Scientist: Which surface of the target, a FecR domain-containing protein from Rhodospirillales, does this antibody Fv cover?

Target: MRLVRNLAILLLFLQSGSAWADDAIGYLKSAEGTTLVMRGEGTMPIAIGDPVFVADLLIVKGSGSMGITFIDNSQLSLGSGSQLKLTSFEFVPKEEKLSFVTELLKGTLLYVSGVIAKLSPDSVSVVTPVATLSVRGTKFLARVDD

Starting Fv: VH: QVQLVQSGAEVKKPGSSVKVSCKASGGASIDQGISWVRQAPGQGLEWMGWINSAIDKTNYAQKFQGRVIITADESSNTAYMELNSLKSEDTAVYYCAKDNHKIGSSPQIRSSLGFGIWGQGTMVTVSS VL: DIVLTQTPLSLPVSLGDQASISCRSSQSLLYSDGNNFLHWYLQKPGQSPKLLIYKASNRASGVPDRFSGSGSGTDFTLKISRVEAEDLGVYFCSQTFQPFRYTFGAGTKLELK

Folding the sequences together gives this model.
Amino acid sequence: MRLVRNLAILLLFLQSGSAWADDAIGYLKSAEGTTLVMRGEGTMPIAIGDPVFVADLLIVKGSGSMGITFIDNSQLSLGSGSQLKLTSFEFVPKEEKLSFVTELLKGTLLYVSGVIAKLSPDSVSVVTPVATLSVRGTKFLARVDD
Amino acid sequence: QVQLVQSGAEVKKPGSSVKVSCKASGGASIDQGISWVRQAPGQGLEWMGWINSAIDKTNYAQKFQGRVIITADESSNTAYMELNSLKSEDTAVYYCAKDNHKIGSSPQIRSSLGFGIWGQGTMVTVSS
Amino acid sequence: DIVLTQTPLSLPVSLGDQASISCRSSQSLLYSDGNNFLHWYLQKPGQSPKLLIYKASNRASGVPDRFSGSGSGTDFTLKISRVEAEDLGVYFCSQTFQPFRYTFGAGTKLELK
């Protein structure tokens, strides 16, 4: 009787939404101009220190820029007018679950390799409207004109 | 201080169209999404649709699909709502409004905070 | 679409009275993040709606403490502890639980006896 009551109290504490920041795949490290994120139905400003997640659409309006550092220490820089979807990110090296896929819809992106690319280069790609680009080397630049 | 300022009142004949403007100012931008809501005299509020110019996306309420066209001009920070094939039951005050979306600490936390910013409304009267 | 049913439709009061307005939803507005996506607005005569309460119980900026919201799931209440003249008008509940299928209650007119 008492043991079951104590377990119920413990489970209530565990249910109090303590896993939030654990889902972040990276954080904004730099931002110039108007930088936005579309997440679900909302589009809102994103600032230095804010987390990013899988399925986010990152938006740089006009002549701005945005820099992100991911939890595998890779980096993305977005140039003027860029729109980038964070399509997938998996960083579980112990289970060989390694993936970093982005969709560059508009603008420019500079990728600086992190641990995913070092362990599994074929797991990192940039999808554009016309092609899927494989990342090569320690730095990779992609551009989509429109 | 964010403001939404709408175009003035209009009187229209049945079968015609109306186009209402909504200019955002005071640091607000139409690229964070703008909704259109109407209110017939003595009646409640009815959501018509939404536009996000940052991603060139619109959504329309089913009732207005095919009759409403929502557009935006980023250079003037102005959204527009056009309603076609007007009938007397389209007589209403038309509002633009903006959700106060706030970024959460997790992708599971929804950003909606309700419509915190409203235009002053535009009366559209449809009569013969 | 989610139907919001407000009661009463008309609420006559004297200044200084406590007022209570109900909003019942045809389905739960409680999202998996623990929030209820039910909001309250006041529309004064000749004005646009003004947000009072968001996510069932949070006062919007500048809203006096005499306004409070409560409830969860399908049943929600707006209370005014002491009605003032500036509180007269029509109160609407609304939901943003369904993205892009937003709906409003029919309204409750708060008016002097």

Colleague: Mainly a set of strands and a turn between them, mixing hydrophobic and charged side chains. VH makes most of the contacts, around target Met38, Glu41, Met44 and Lys61. Numbering is sequential along each chain. All structures and outcomes here are computed predictions, untested by experiment.

Scientist: How does VH Asn52→Ser + VH Ser106→Thr + VH Arg110→Ile + VL Tyr102→Phe affect affinity?

Colleague: Predicted affinity falls sharply. In the parent sequence, VH Asn52 hydrogen-bonds to target Thr43, and VH Arg110 forms a salt bridge with target Glu41. Isoleucine cannot supply that charge, which may matter, but the mutant has no reliable pose to inspect.

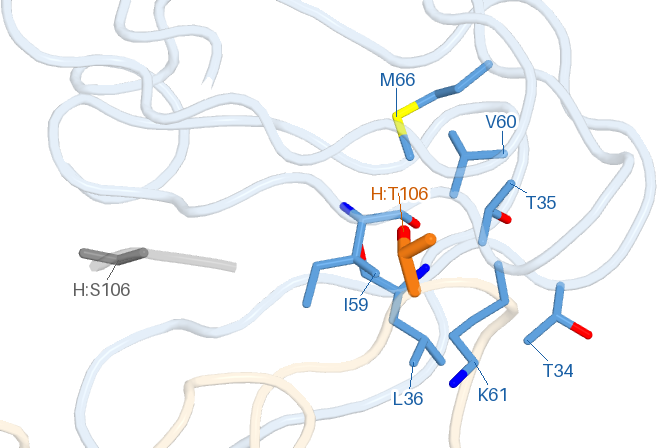
VH Ser106→Thr is overlaid on the parent pose, old side chain gray and new orange, with target residues including Thr34, Leu36 and Lys61 in blue. Only one of the repeated predictions is pictured each time, with dashes for its possible hydrogen bonds; only those that persist from model to model count as bonds in the text.

Scientist: How would VH Ile103→Met + VH Ser106→Leu + VH Pro107→Leu + VH Arg110→Asn fare?

Colleague: Likely far worse than the parent sequence. Its placement is uncertain, but it again removes the charge facing target Glu41. It may also disturb the packing of VH Ile103 against target Arg39, Met44 and Ile46.

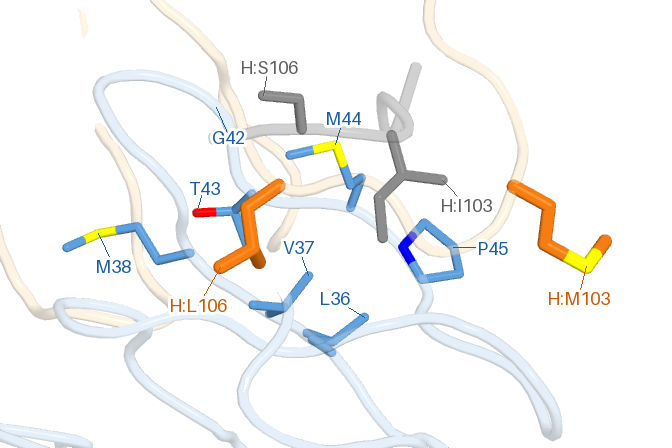
VH Ile103→Met + VH Ser106→Leu is overlaid on the parent pose beside target Met38, Thr43 and Met44.

Scientist: VH Asp31→Tyr + VH Ile103→Phe + VH Ser106→Arg + VH Phe115→Leu: good or bad for binding?

Colleague: Good: predicted affinity rises, and this becomes the parent sequence. VH Tyr31 gives up a salt bridge to target Lys61 but lays its ring against Thr34, Leu36 and that lysine, which gains bonds to VH Ser53 and Asp56. VH Phe103 rests on target Met44, VH Arg106 pairs with target Asp23, and VH Leu115 makes no lasting contact. No single replacement can take the credit.

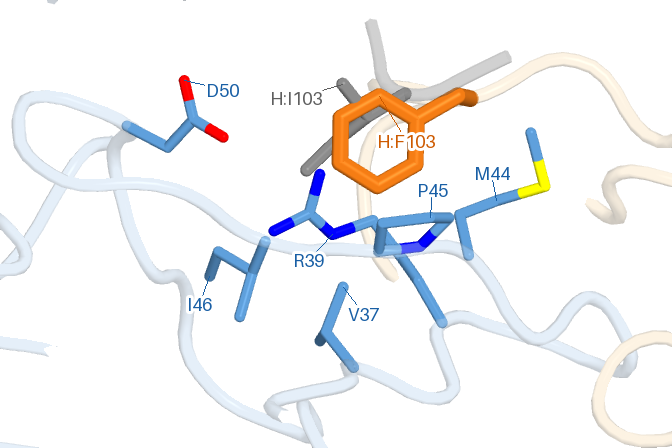
VH Ile103→Phe is shown with target Arg39, Met44 and Ile46.

Scientist: What does VL Phe100→Gly do to complex formation?

Colleague: The complex is predicted to be favoured, so glycine is carried forward. The ring's contacts with target Met38 and Glu41 disappear, as does the hydrogen bond from VH Asn52 to target Thr43. Those losses don't explain a gain. Perhaps removing bulk lets the neighbouring loops settle around the target's turn.

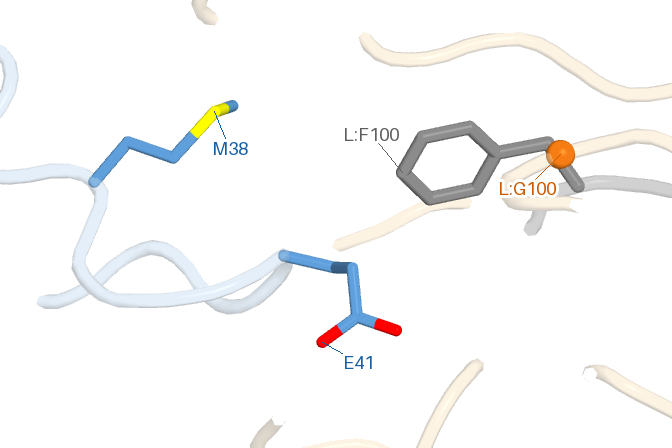
VL Phe100→Gly is shown with target Met38 and Glu41.

Scientist: Is VH Pro107→Glu likely to hurt or help the interaction?

Colleague: It is predicted to hurt badly. Proline only grazes target Val54 and Ala55, and glutamate finds no steady partner, so contacts explain little. Proline's rigid ring may hold CDR-H3 in shape.

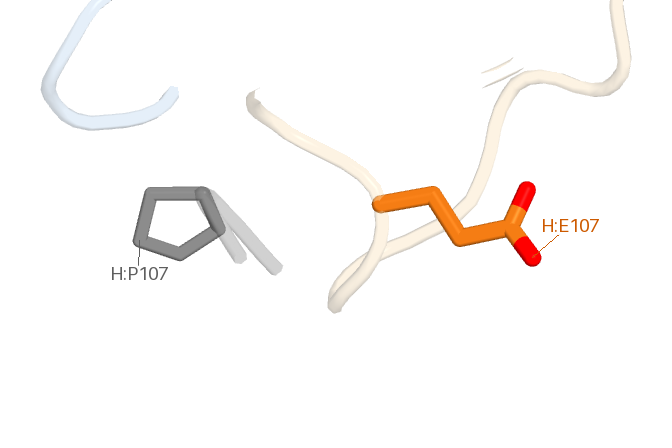
VH Pro107→Glu is shown with the parent overlaid on the mutant pose and no target residue close enough to draw.

Scientist: Is VH Ala54→Glu + VH Phe103→Tyr + VH Gly104→Pro + VH Pro107→Ala beneficial, detrimental or neutral?

Colleague: Strongly detrimental, by prediction, with no dependable pose. In the parent sequence, VH Ala54 touches target Thr43, and VH Phe103 covers target Gly42 to Met44. Added polarity may suit that packing poorly, and moving a proline could reshape CDR-H3.

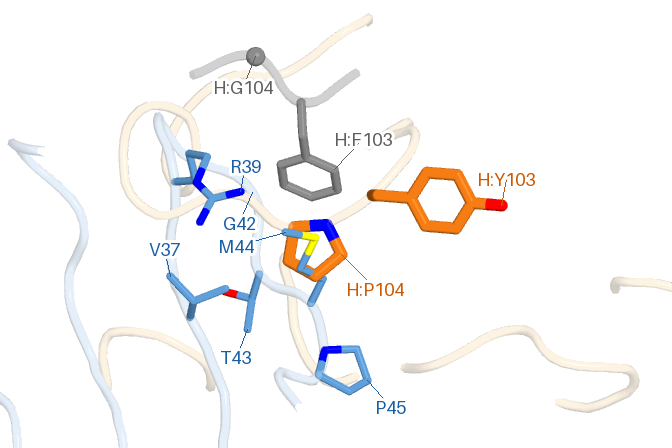
VH Phe103→Tyr + VH Gly104→Pro is overlaid on the parent pose beside target Arg39, Gly42 and Met44.

Scientist: What is the effect of VH Asn52→Lys + VH Asp56→Leu on affinity?

Colleague: Computed affinity decreases greatly. VH Asp56 normally bridges target Lys61 and Lys106. Removing that acid while adding a lysine to CDR-H2 plausibly spoils the charge match, though the mutant cannot be placed with confidence.

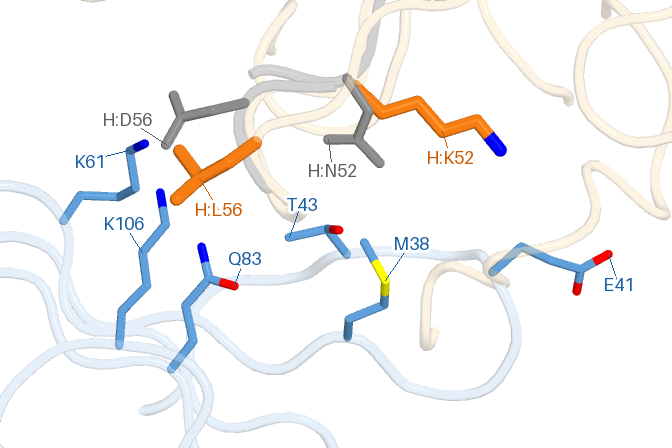
VH Asn52→Lys + VH Asp56→Leu is overlaid on the parent pose beside target Thr43, Lys61 and Lys106.

Scientist: Were the binder to carry VH Phe103→Ile + VH Ile109→Glu + VL Thr96→Asp + VL Gly100→Phe, how would it fare?

Colleague: Likely worse than the parent sequence. VH Ile103 merely brushes target Met44, and VL Asp96 puts a negative charge near target Glu41. VL Phe100 regains its old contacts, but that ring is already disfavoured in isolation. Any of these could contribute.

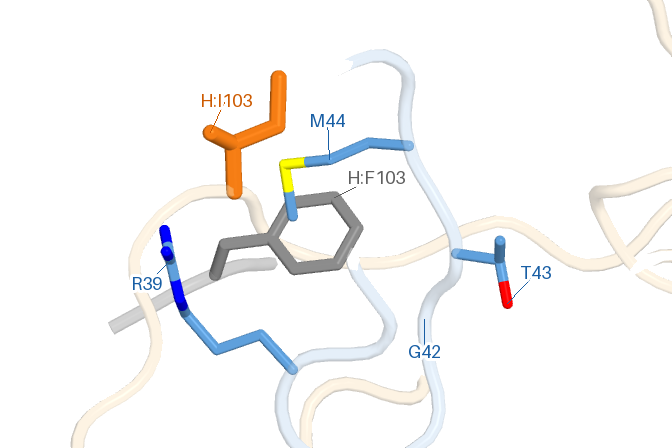
VH Phe103→Ile is shown with target Gly42, Thr43 and Met44.

Scientist: VH Tyr31→Asp + VH Ile55→Asp + VH Phe103→Ser + VH Arg106→Lys: good idea or bad?

Colleague: Bad: predicted binding drops steeply, and no clear pose emerges. VH Tyr31, Ile55 and Phe103 cover target Leu36, Met38 and Met44, respectively. Small polar side chains are probably poor substitutes on these hydrophobic spots.

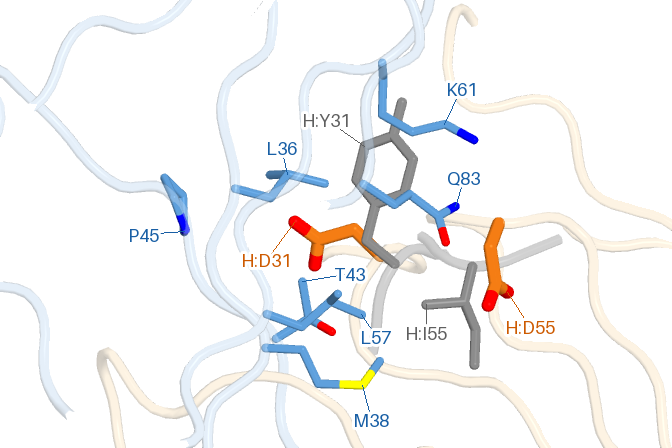
VH Tyr31→Asp + VH Ile55→Asp is overlaid on the parent pose beside target Leu36, Met38 and Lys61.

Scientist: What happens to complex formation with VH Tyr31→Ile + VH Phe103→Ile + VH Ser105→Ile + VH Arg106→Thr?

Colleague: It is predicted to be strongly disfavoured. Both rings on the target's strands go, and VH Ser105, against target Phe53, becomes bulkier. Branched side chains may not reproduce flat aromatic packing, but without a trustworthy pose that is conjecture.

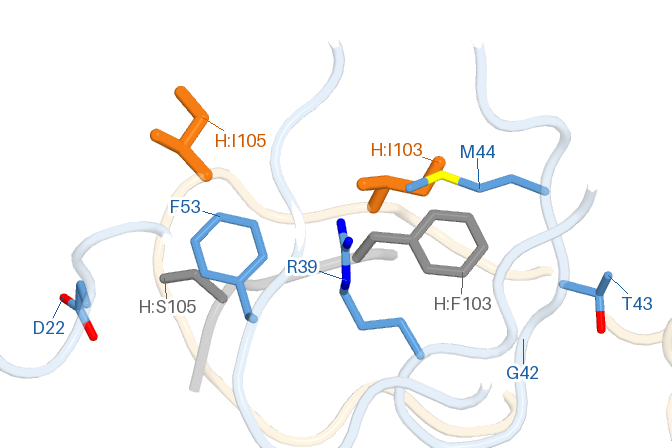
VH Phe103→Ile + VH Ser105→Ile is overlaid on the parent pose beside target Arg39, Met44 and Phe53.

Scientist: Would VH Tyr31→Leu + VH Arg106→Glu help or hurt?

Colleague: It is expected to hurt greatly, and the pose is unresolved. Leucine may fit target Thr34, Leu36 and Lys61 less well than tyrosine. VH Arg106 has no stable contact in the parent sequence now, yet reversing its charge could still matter.

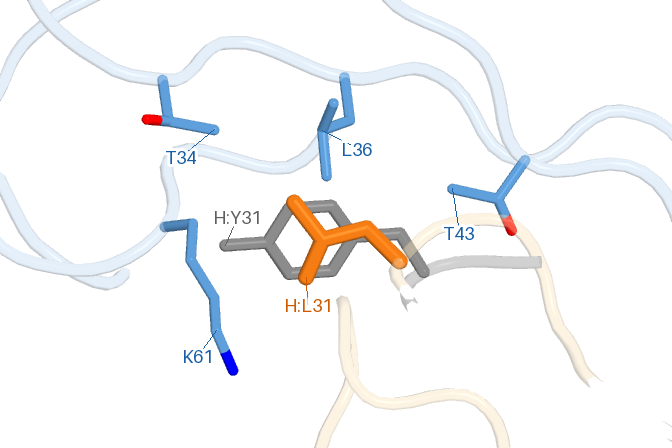
VH Tyr31→Leu is shown with target Thr34, Leu36, Thr43 and Lys61.

Scientist: Which label fits VH Ile55→Gln + VH His101→Thr + VH Arg106→Ile + VL Thr96→Lys?

Colleague: Highly detrimental, in the prediction. VL Lys96 gains a salt bridge to target Glu41, and VH Gln55 reaches target Leu57 as well as Met38. However, VH Thr101 lacks histidine's packing against target Glu41, and VH Ala54 and Phe103 leave target Thr43. A close fit around the turn may outweigh an extra charge pair.

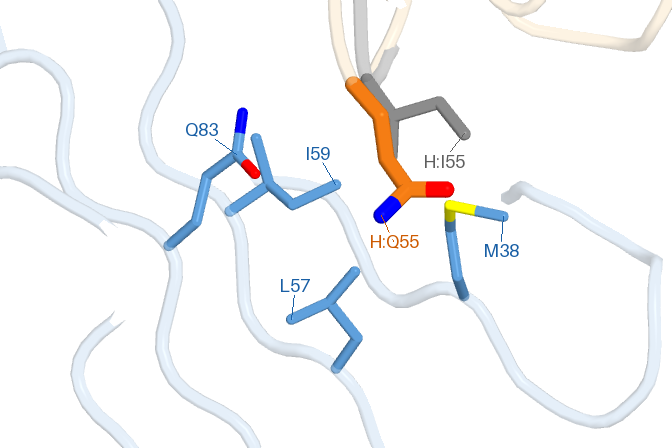
VH Ile55→Gln is shown with target Met38, Leu57, Ile59 and Gln83.

Scientist: How does affinity respond to VH Asp56→Trp + VH His101→Asn + VH Phe103→Ser + VH Pro107→Leu?

Colleague: Modelled affinity plunges, with no convincing pose. The mutant removes the acid between the target's lysines, two rings along target Glu41 to Met44, and the CDR-H3 proline. Their separate costs are unknown.

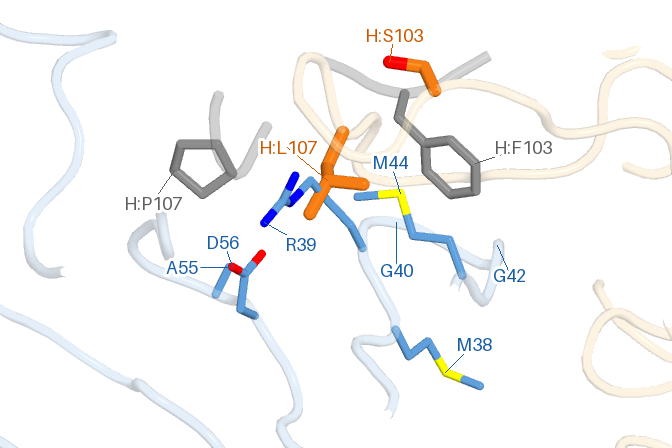
VH Phe103→Ser + VH Pro107→Leu is overlaid on the parent pose beside target Arg39, Met44 and Ala55.

Scientist: How would VH Ser105→Lys + VH Leu113→Lys compare with the parent sequence?

Colleague: Likely better, and both replacements are kept. VH Lys105 only skims target Arg39 and Phe53, whereas serine packs against the latter, and VH Lys113 has no steady partner. The benefit may be indirect: VH Phe103 gains target Val37, the VH Gly104 backbone hydrogen-bonds to target Arg39, and VH Pro107 settles on target Phe53, although VH Ala54 leaves target Thr43.

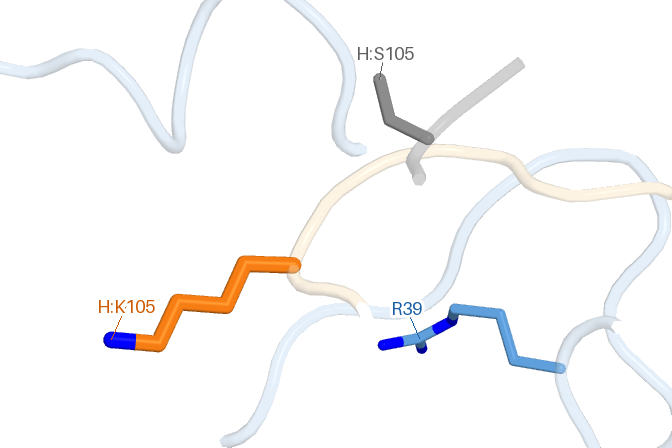
VH Ser105→Lys is shown near target Arg39, with the parent overlaid on the mutant pose.

Scientist: Is VH Ser53→Asp + VH Asp56→Glu + VH Ile109→Lys + VH Arg110→Lys a good or bad idea?

Colleague: Bad: predicted binding is much weaker. The salt bridges survive, but VH Lys110 lacks arginine's packing against target Glu41. VH Ser111 also loses hydrogen bonds to that glutamate, and VH Gln32 loses one to target Thr43. Keeping charge pairs is apparently not enough.

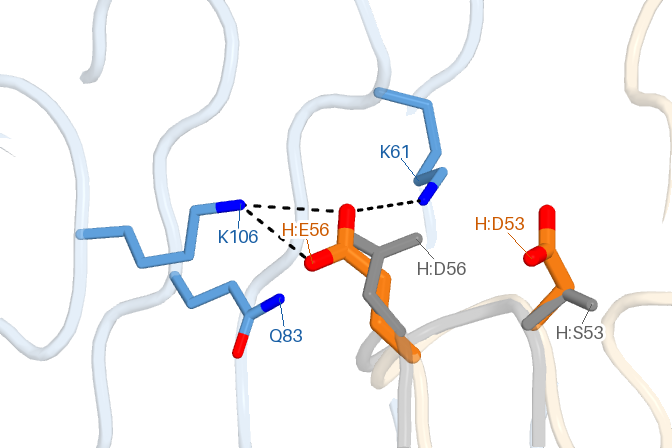
VH Ser53→Asp + VH Asp56→Glu is shown with target Lys61, Gln83 and Lys106.

Scientist: What is predicted for VH Tyr31→Asp + VH Gln32→Glu + VH Phe103→Ile + VL Gly100→Tyr?

Colleague: Complex formation is predicted to be heavily disfavoured. VH Asp31 retains only target Leu36, and VH Ile103 only target Met44. Hydrogen bonds to target Thr43 go, as does the bridge from VH Asp56 to target Lys61. VL Tyr100 gains contact with target Glu41, seemingly too little to compensate.

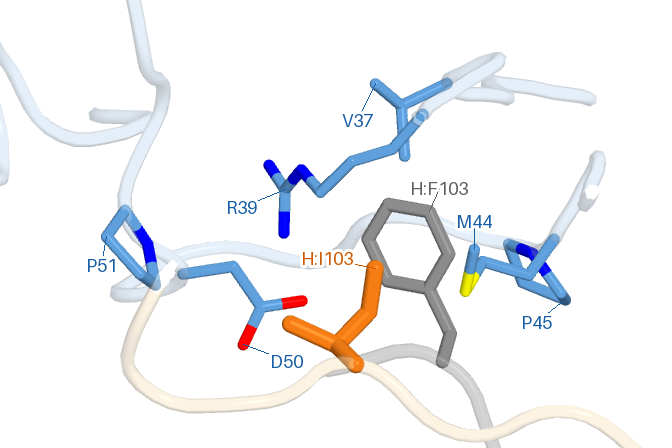
VH Phe103→Ile is shown near target Val37, Arg39 and Met44, with the parent overlaid on the mutant pose.

Scientist: Which design comes out best overall?

Colleague: The one carrying VH Asp31→Tyr + VH Ile103→Phe + VH Ser105→Lys + VH Ser106→Arg + VH Leu113→Lys + VH Phe115→Leu + VL Phe100→Gly. It is predicted to be far better than the start, with a confidently modelled interface.

Its sequence: VH: QVQLVQSGAEVKKPGSSVKVSCKASGGASIYQGISWVRQAPGQGLEWMGWINSAIDKTNYAQKFQGRVIITADESSNTAYMELNSLKSEDTAVYYCAKDNHKFGKRPQIRSSKGLGIWGQGTMVTVSS VL: DIVLTQTPLSLPVSLGDQASISCRSSQSLLYSDGNNFLHWYLQKPGQSPKLLIYKASNRASGVPDRFSGSGSGTDFTLKISRVEAEDLGVYFCSQTFQPGRYTFGAGTKLELK

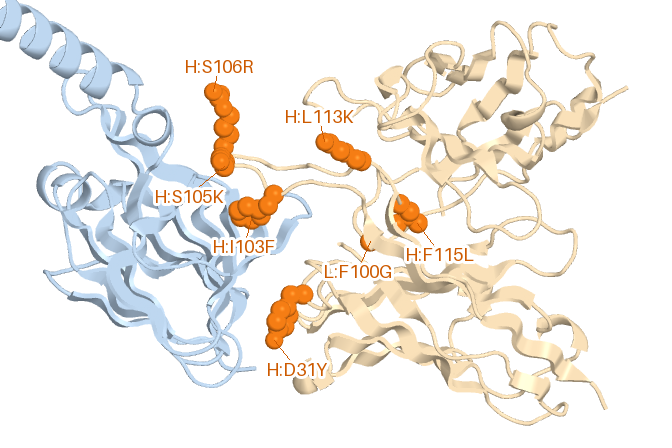
The final complex shows the target in pale blue, the binder in pale orange and side chains that differ from the start as orange spheres.

Scientist: What does this target want from a binder?

Colleague: The predictions favour aromatic and hydrophobic cover on its strands: VH Tyr31 over target Leu36, VH Phe103 over target Val37 and Met44, and VH Ile55 on target Met38. They favour VH Asp56 between target Lys61 and Lys106, and VH His101, Arg110, Ser111 and Ser112 around target Glu41, supplying packing, charge and hydrogen bonds.

Most of that is inferred from contacts and combined replacements. Only two preferences are isolated: glycine over phenylalanine at VL 100, and proline over glutamate at VH 107. The predictions argue against removing the VH aromatics, stripping the target's charges of their partners, or trading the fit around its turn for an added contact.